# Fitting a nanobody to collagen X

How can a small protein grip a surface where oily side chains lie beside charged ones? This site on the alpha 1 chain of type X collagen combines leucine, proline and aromatic rings with histidines and acids. A binder must cover the oily groups without stranding the polar ones.

The target: MVLMGNLAQLVPQVLLDLLVPGVYYFSYSIHVNGAHALVALYKNDHPVMFTYDEYNKGFVDQMSGSAVLLLDEHDTVYVQIPDDEANGVFAAENVHCSFSGFLIAST

The starting nanobody: QVQLQESGGGLVQPGGSLRLSCAASGSTSRIVLMGWYRQPPGKQREWVATILRSGKAFYADSVKGRFAISRDNAKNTVYLQMNDLKPEDTAVYYCNALAGSEYSWGQGTQVTVSS

Computed backbone of the complex, before any changes:
């Protein structure tokens, strides 16, 4: 999924349907401009991974995170900015953000 | 560079309480978040709780409702209040901090819950 504008929450397409229990791969890529950026990958209501980049004036940075997660049928996975003070996620016409995931193996 | 020192571990009976402290020194102005992890005997290190600079907190399911993480920004210290302790909470507890783009870890403090 490619996101333009401010990031509040990203949910990969796989979470909109019945979730097969199994091992999943997730990856996100974001750009940073205008403020520091703290982004977390969540499983349900708690973060499983944080990524952080310090904003340098005059630069647009990129950061990525990925994880392999064991999920049950009702689990949710999403990417979210946990702290408004570090909300420098940036997107523009030619500067994109993405969040993808897929099942590696069912359990 | 950030240096972390845990304290407050010890021996406690089931149902008891302990309060852990993690004092940070060095480049503390760059700390974005701090957290607690634990390593039970013979097991891998597992996440317990995280607190952001803003005070927002997150907890592992196994400790939610029993543990509370808090932060004293003036002292650069994070606390873990552990209530209703169970034998399963026995572990070495580690503090960590994300500063800039790097994690730092403390040396650990032993918590033993035994009757």
């Amino acid at each position: 999924m490619v996101l333009m504008g401010n990031l509040a929450q990203l949910v990969p397409q796989v979470l909109l349907d019945l979730l097969v229990p199994g091992v999943y791969y997730f990856s996100y890529s974001i750009h940073v401009n205008g403020a520091h950026a703290l982004v977390a990958l969540y499983k349900n209501d708690h973060p499983v991974m944080f990524t952080y980049d310090e904003y340098n004036k005059g630069f647009v940075d990129q950061m990525s995170g990925s994880a392999v997660l064991l999920l049950d049928e009702h689990d949710t996975v999403y990417v979210q900015i946990p702290d408004d003070e570090a909300n420098g996620v940036f997107a523009a016409e030619n500067v994109h953000c993405s969040f993808s995931g897929f099942l590696i193996a069912s359990t | 560079q950030v240096q972390l020192q845990e304290s407050g571990g010890g021996l406690v009976q089931p149902g008891g309480s302990l309060r852990l402290s993690c004092a940070a020194s060095g480049s503390t102005s760059r700390i974005v978040l701090m957290g607690w992890y634990r390593q039970p005997p013979g097991k891998q290190r597992e996440w317990v709780a995280t607190i952001l600079r803003s005070g927002k907190a997150f907890y592992a399911d196994s400790v939610k409702g029993r543990f509370a993480i808090s932060r004293d920004n003036a002292k650069n210290t994070v606390y873990l209040q552990m209530n209703d302790l169970k034998p399963e909470d026995t572990a070495v507890y580690y503090c960590n901090a994300l500063a800039g783009s790097e994690y730092s870890w403390g040396q650990g403090t032993q918590v033993t819950v035994s009757s």

All structures and binding outcomes here are computed, and none is measured. Numbering runs sequentially along each chain, without an antibody scheme. Each mutant is made from the best design so far, called the reference, and compared with it.

## 1. F58W+E102P

Does F58W+E102P reduce predicted affinity? Yes, it does. Phe58, in the binder's CDR2 loop, rests against the target's Tyr42, Pro47 and Phe50, while Glu102 in CDR3 makes no lasting contact. Tryptophan may crowd the interface, or proline distort the loop, but the mutant cannot be placed reliably.

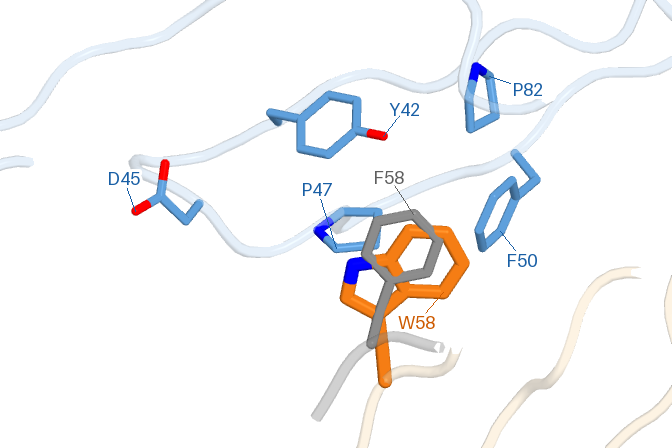
F58W near the target's Tyr42, Pro47 and Phe50, with the old side chain gray, the new orange and target residues blue. Here and below, any dashes link polar atoms that lie close in one sampled model; the discussion ignores those that don't recur across predictions.

## 2. S54N+F58Y

With only S54N+F58Y changed, would predicted binding stay the same? No, it would decrease. The binder's Ser54, in CDR2, grazes the target's Asp83. Both mutations add polar bulk, but the mutant's position is too uncertain to explain the loss.

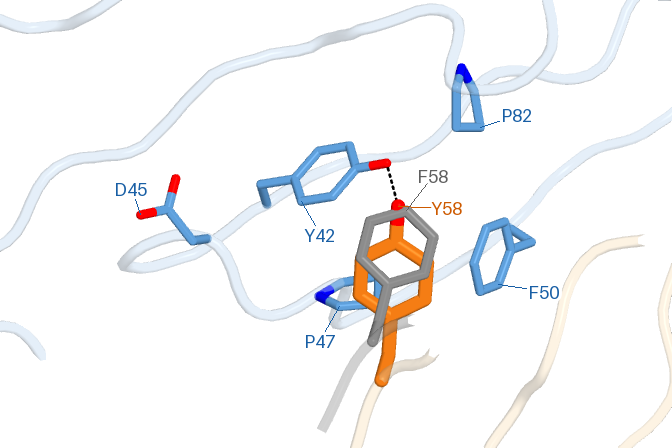
F58Y near the target's Tyr42, Pro47 and Phe50.

## 3. L33R+F58I+L98D

Does L33R+F58I+L98D retain less predicted affinity than the reference? Yes, far less. The binder's Leu33, in CDR1, covers the target's Leu38 and Phe50, and its Leu98, in CDR3, brushes the target's Tyr52. Burying charges here is probably costly, though ring 58 also disappears and no dependable complex emerges.

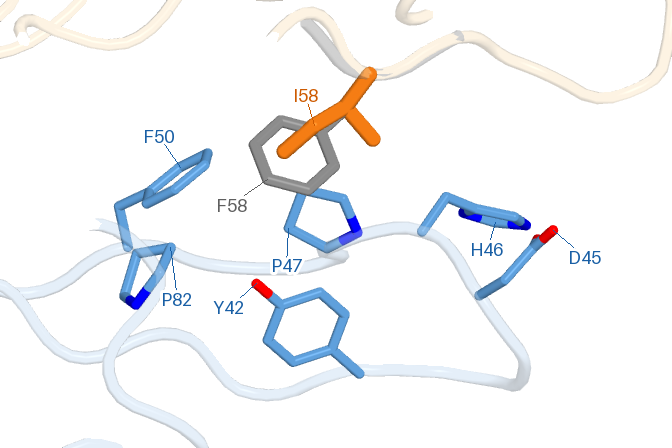
F58I, overlaid on the earlier pose, near the target's Tyr42, Pro47 and Phe50.

## 4. L52V+F58W+G100P

Does L52V+F58W+G100P help or harm predicted binding? It harms it. The binder's Leu52, in CDR2, spans the target's Leu38, Phe50, Pro82 and Asp83. Valine has less reach, tryptophan needs more room and proline stiffens CDR3, but the uncertain structure cannot separate these effects.

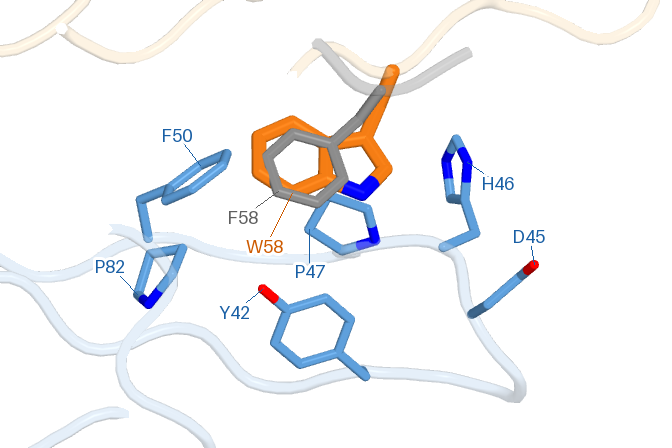
F58W beside the target's Tyr42, Pro47 and Phe50.

## 5. V32A+S54N+G100K

Is predicted binding better after V32A+S54N+G100K? Better, yes, and this becomes the reference. The binder's Ala32, in CDR1, keeps valine's contact with the target's Tyr52. Asn54 hydrogen-bonds to the target's Pro82 backbone, replacing a bond from the binder's Lys56, and leans on Asp83. Lys100, like glycine, only skims the target. Credit cannot yet be divided.

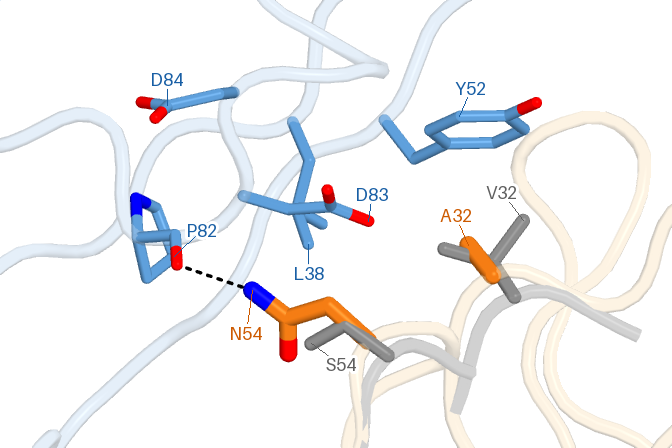
S54N and V32A near the target's Tyr52, Pro82 and Asp83.

## 6. R30E+A32F

Does R30E+A32F lower predicted affinity? Yes, sharply. The binder's Arg30, in CDR1, lies against the target's His36 and hydrogen-bonds to its Tyr52. Nearby target acids may repel glutamate, and phenylalanine may overfill position 32, but no trustworthy structure confirms either.

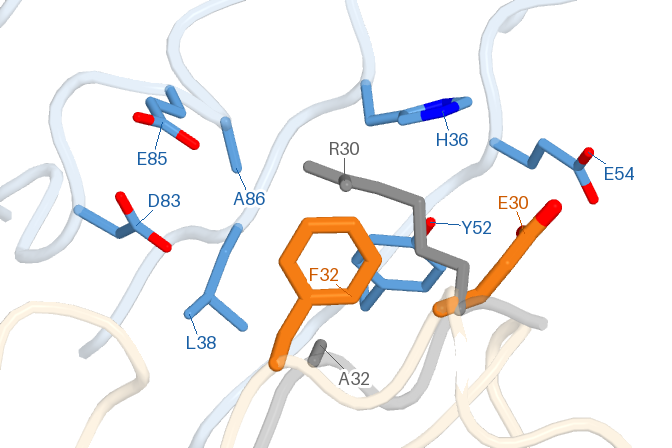
R30E and A32F near the target's His36, Tyr52 and Glu54.

## 7. L33V

If L33V were the only difference, would predicted binding hold steady? No, it would increase, so valine is kept. Leucine now touches only the target's Phe50, whereas valine meets Leu38 too. The binder's Leu98 also reaches Phe50 as Phe58 leaves it, suggesting that the shorter side chain lets the surfaces resettle.

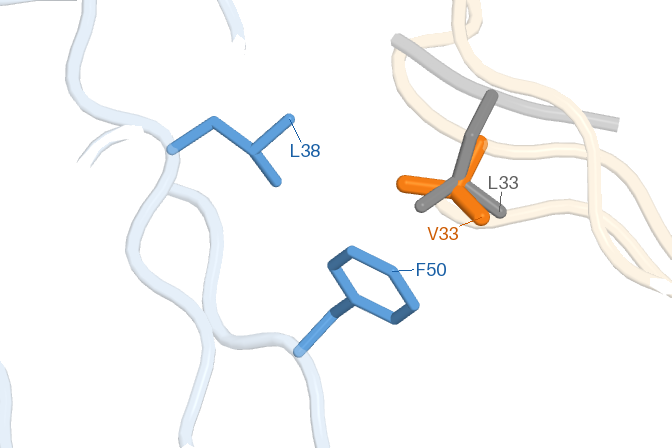
L33V beside the target's Leu38 and Phe50.

## 8. L52I+A99T

Does L52I+A99T hold less predicted affinity than the reference? No, it holds more, and both mutations carry forward. Isoleucine keeps leucine's contacts with the target's Leu38, Phe50 and Pro82 and regains Asp83. In CDR3, Thr99 grazes the target's Tyr52, which alanine missed, and Lys100 settles against the target's Glu54. Either mutation could be responsible.

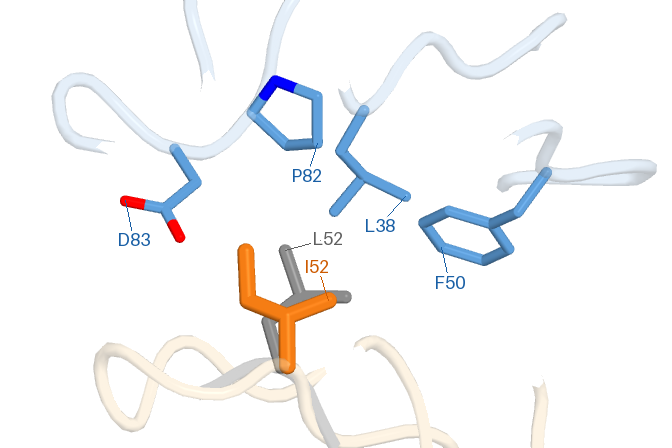
L52I among the target's Leu38, Phe50, Pro82 and Asp83.

## 9. F58Y

Does F58Y help or harm modelled binding? Neither, really, so phenylalanine stays. Tyrosine preserves the packing against the target's Tyr42 and Pro47 and adds a hydrogen bond to Tyr42. That bond may merely repay the cost of taking the hydroxyl out of water.

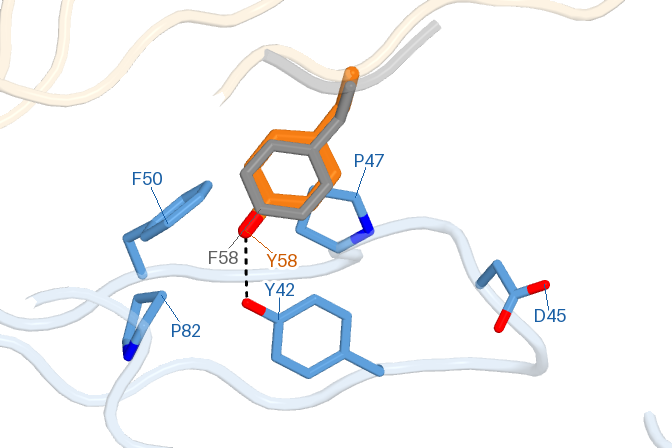
F58Y beside the target's Tyr42 and Pro47.

## 10. I52L+K100G

Is predicted binding better after I52L+K100G? No, it is worse. Leucine loses the target's Asp83, and glycine only skims the target's Glu54, where lysine rested. Losing a positive charge beside an acid plausibly hurts, although the two reversals are not separated.

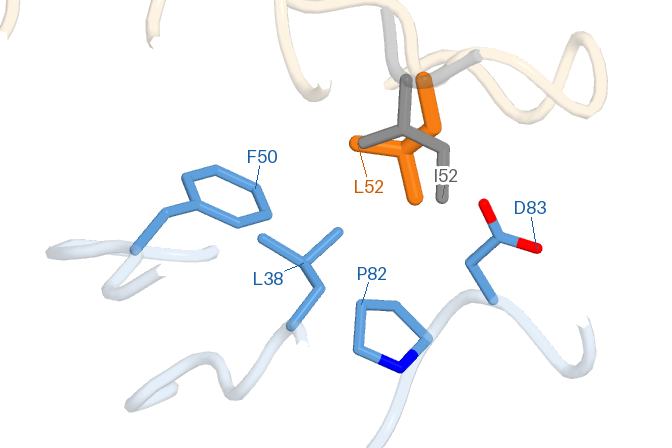
I52L near the target's Leu38, Phe50, Pro82 and Asp83.

## 11. L98S

Does L98S reduce predicted affinity? Yes, greatly. The binder's Leu98 now lies across the target's Phe50, Thr51 and Tyr52. Serine holds none of them, and the binder's Val33 loses Leu38 too. A small polar group apparently cannot replace this hydrophobic cover.

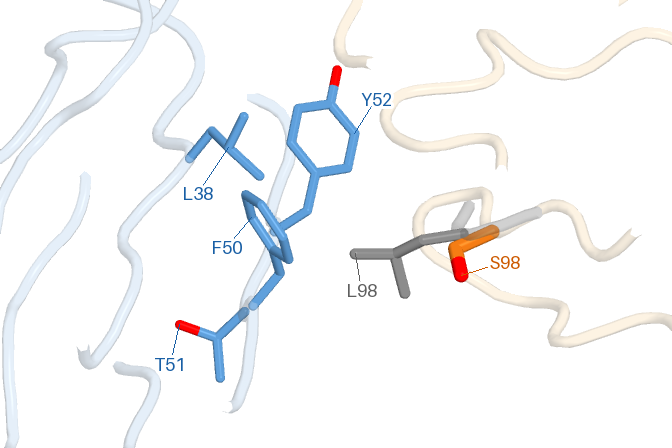
L98S near the target's Phe50, Thr51 and Tyr52.

## 12. R30Y

With R30Y alone, would predicted binding remain the same? No, it would fall. Tyrosine keeps arginine's contact with the target's His36 and adds Tyr52, so packing does not explain the loss. Arginine's charge may matter near the target's acids.

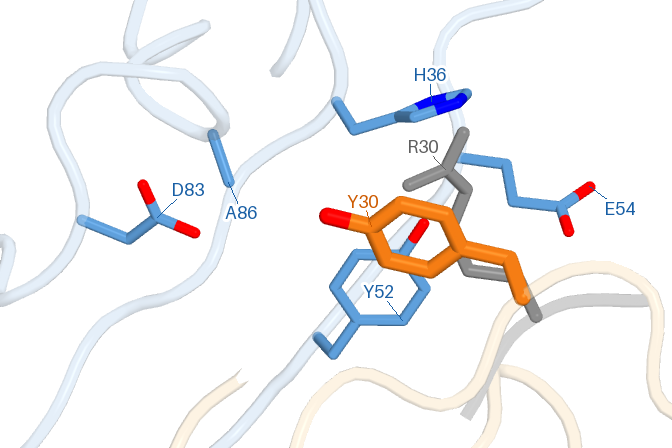
R30Y near the target's His36, Tyr52 and Glu54.

## 13. V33L+I52L+A57I

Does V33L+I52L+A57I retain less predicted affinity? No, about the same, and the reference stands. The binder's Leu33 keeps both of valine's partners, its Leu52 loses the target's Asp83, and position 57 in CDR2 stays out of contact. Arg30 trades the target's His36 for a salt bridge with Glu54, which may offset a loss.

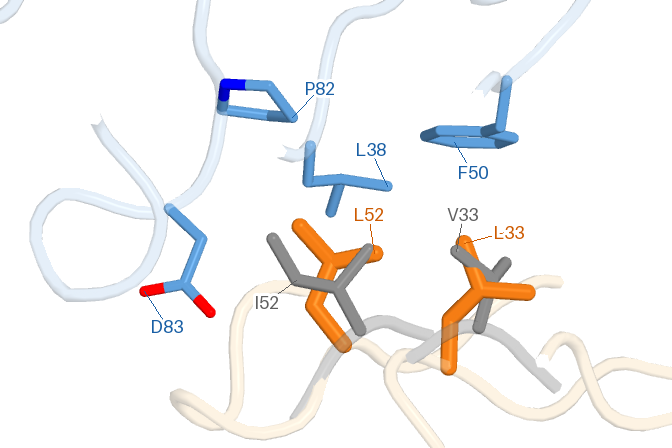
I52L and V33L near the target's Leu38, Phe50 and Pro82.

## 14. R30Y+I52N+N54Y

Does R30Y+I52N+N54Y help or harm predicted binding? It harms it severely, leaving no reliable pose. Beyond the R30Y change already seen, asparagine puts a polar amide where isoleucine covered the target's Leu38 and Phe50. Tyrosine also removes the amide that bonded to the target's Pro82. All three may contribute.

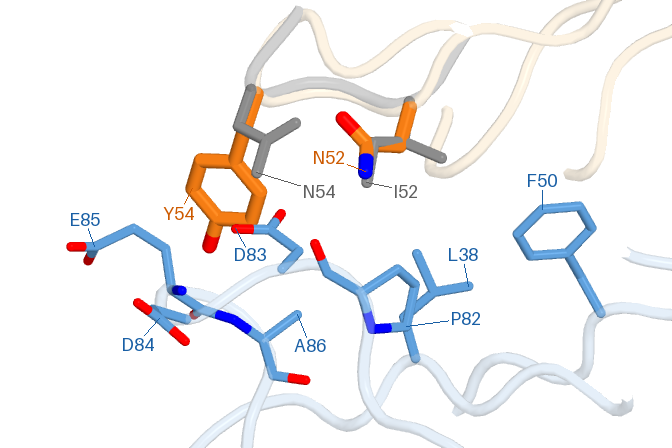
I52N and N54Y, overlaid on the earlier pose, near the target's Phe50, Pro82 and Asp83.

## 15. Y59S+Y103D

Is predicted binding better after Y59S+Y103D? No, it is far worse. Serine at CDR2 position 59 grazes the target's His46 as tyrosine did, while CDR3 position 103 loses its faint touch on Phe50. The binder's Leu98 slips off the target's Phe50 and Tyr52, so the tyrosines may help by supporting the loops.

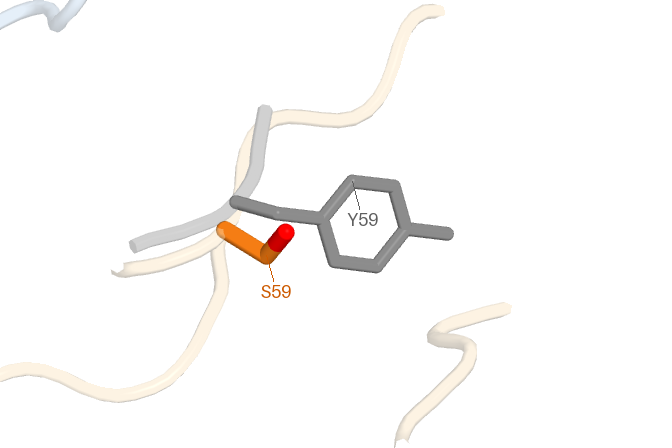
Y59S, with no target residue close enough to draw.

## 16. Y59G+L98I

Does Y59G+L98I weaken predicted affinity? Yes, it does. Isoleucine only brushes the target's Phe50 and Tyr52, where leucine sat firmly, so shape seems to matter as well as oiliness. Glycine still skims the target's His46 but could loosen CDR2.

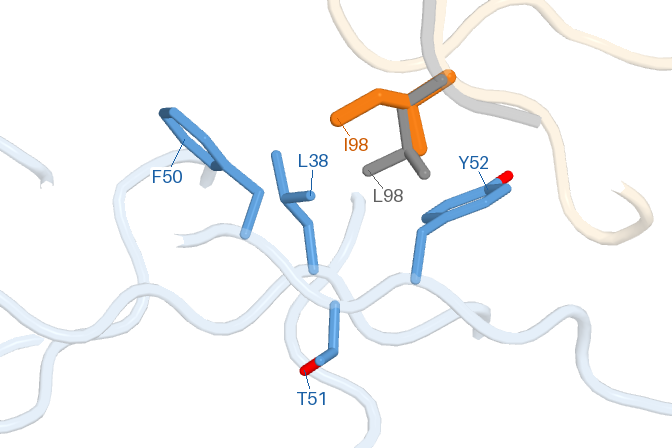
L98I near the target's Phe50, Thr51 and Tyr52.

## 17. R30F+K56I+L98N

Would predicted binding be unchanged by R30F+K56I+L98N? No, it would drop steeply, and the complex becomes uncertain. The binder loses positive charges at 30, beside the target's His36, and at 56, which grazed Pro82. Position 98 also turns polar, echoing the costly L98S.

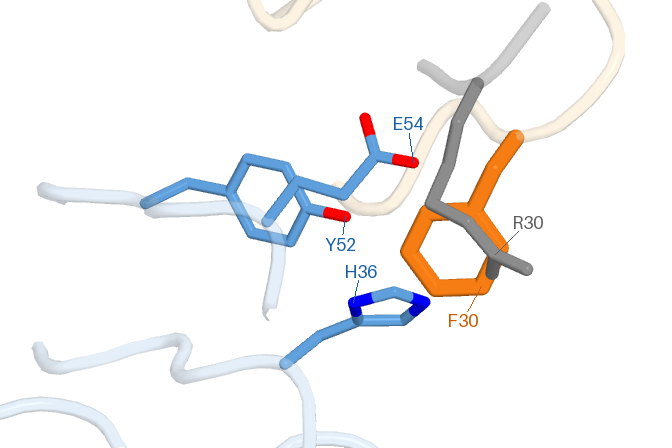
R30F near the target's His36, Tyr52 and Glu54.

## 18. N54S

Does N54S keep less predicted affinity than the reference? No, about the same, so asparagine remains. Serine gives up the hydrogen bond to the target's Pro82 and only grazes Asp83, while the binder's Lys100 gains the target's Asp53. That bond appears dispensable.

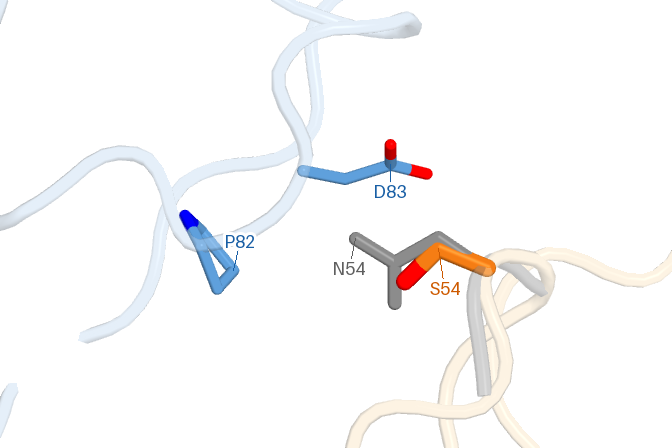
N54S beside the target's Pro82 and Asp83.

## 19. A32V

Does A32V help or harm predicted binding? It harms it. Both side chains meet the target's Tyr52, but with valine the binder's Arg30 leaves His36, and its Asn54 and Asp61 lose their bonds to Pro82 and His46. Extra bulk probably shifts the whole binder, suggesting that alanine contributed to mutant 5's gain.

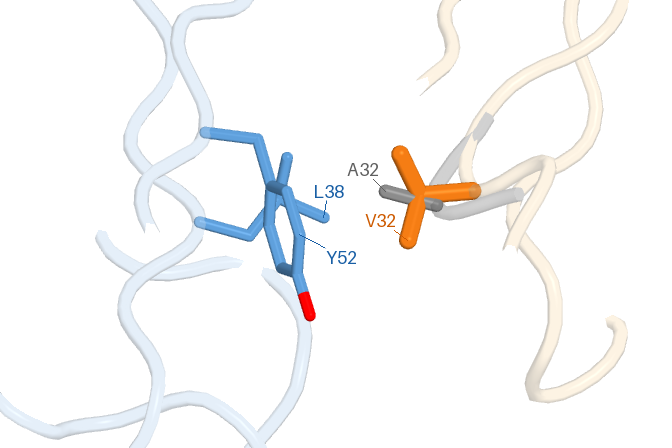
A32V near the target's Leu38 and Tyr52.

## What the target wants

The best design is mutant 8, carrying V32A+L33V+L52I+S54N+A99T+G100K. It is predicted to bind far better than the start, with a confidently modelled interface.

Its sequence: QVQLQESGGGLVQPGGSLRLSCAASGSTSRIAVMGWYRQPPGKQREWVATIIRNGKAFYADSVKGRFAISRDNAKNTVYLQMNDLKPEDTAVYYCNALTKSEYSWGQGTQVTVSS

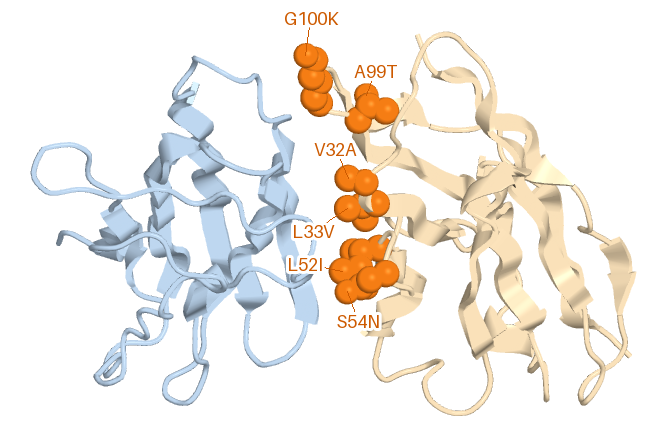
The final complex, with the target pale blue, the binder pale orange and side chains changed from the start as orange spheres.

The predictions favor hydrophobic cover for the target's Leu38, Phe50 and Tyr52. On the binder, that means leucine at 98, valine at 33, isoleucine at 52 and a small alanine at 32, though leucines at 33 and 52 are tolerated in one combination. Phenylalanine or tyrosine at 58 suits the target's Tyr42 and Pro47.

Around this core, they favor the binder's Arg30 and probably Lys100, positive charges near target acids. Position 54 accepts asparagine or serine. The framework's Trp47 and Asp61 meet the target's His46, but neither is varied here.

The predictions argue against polar residues at 98 and probably at 33 and 52, extra bulk at 32, and removing the charge at 30. Replacing the binder's Tyr59 or Tyr103 also looks risky, although neither is changed alone.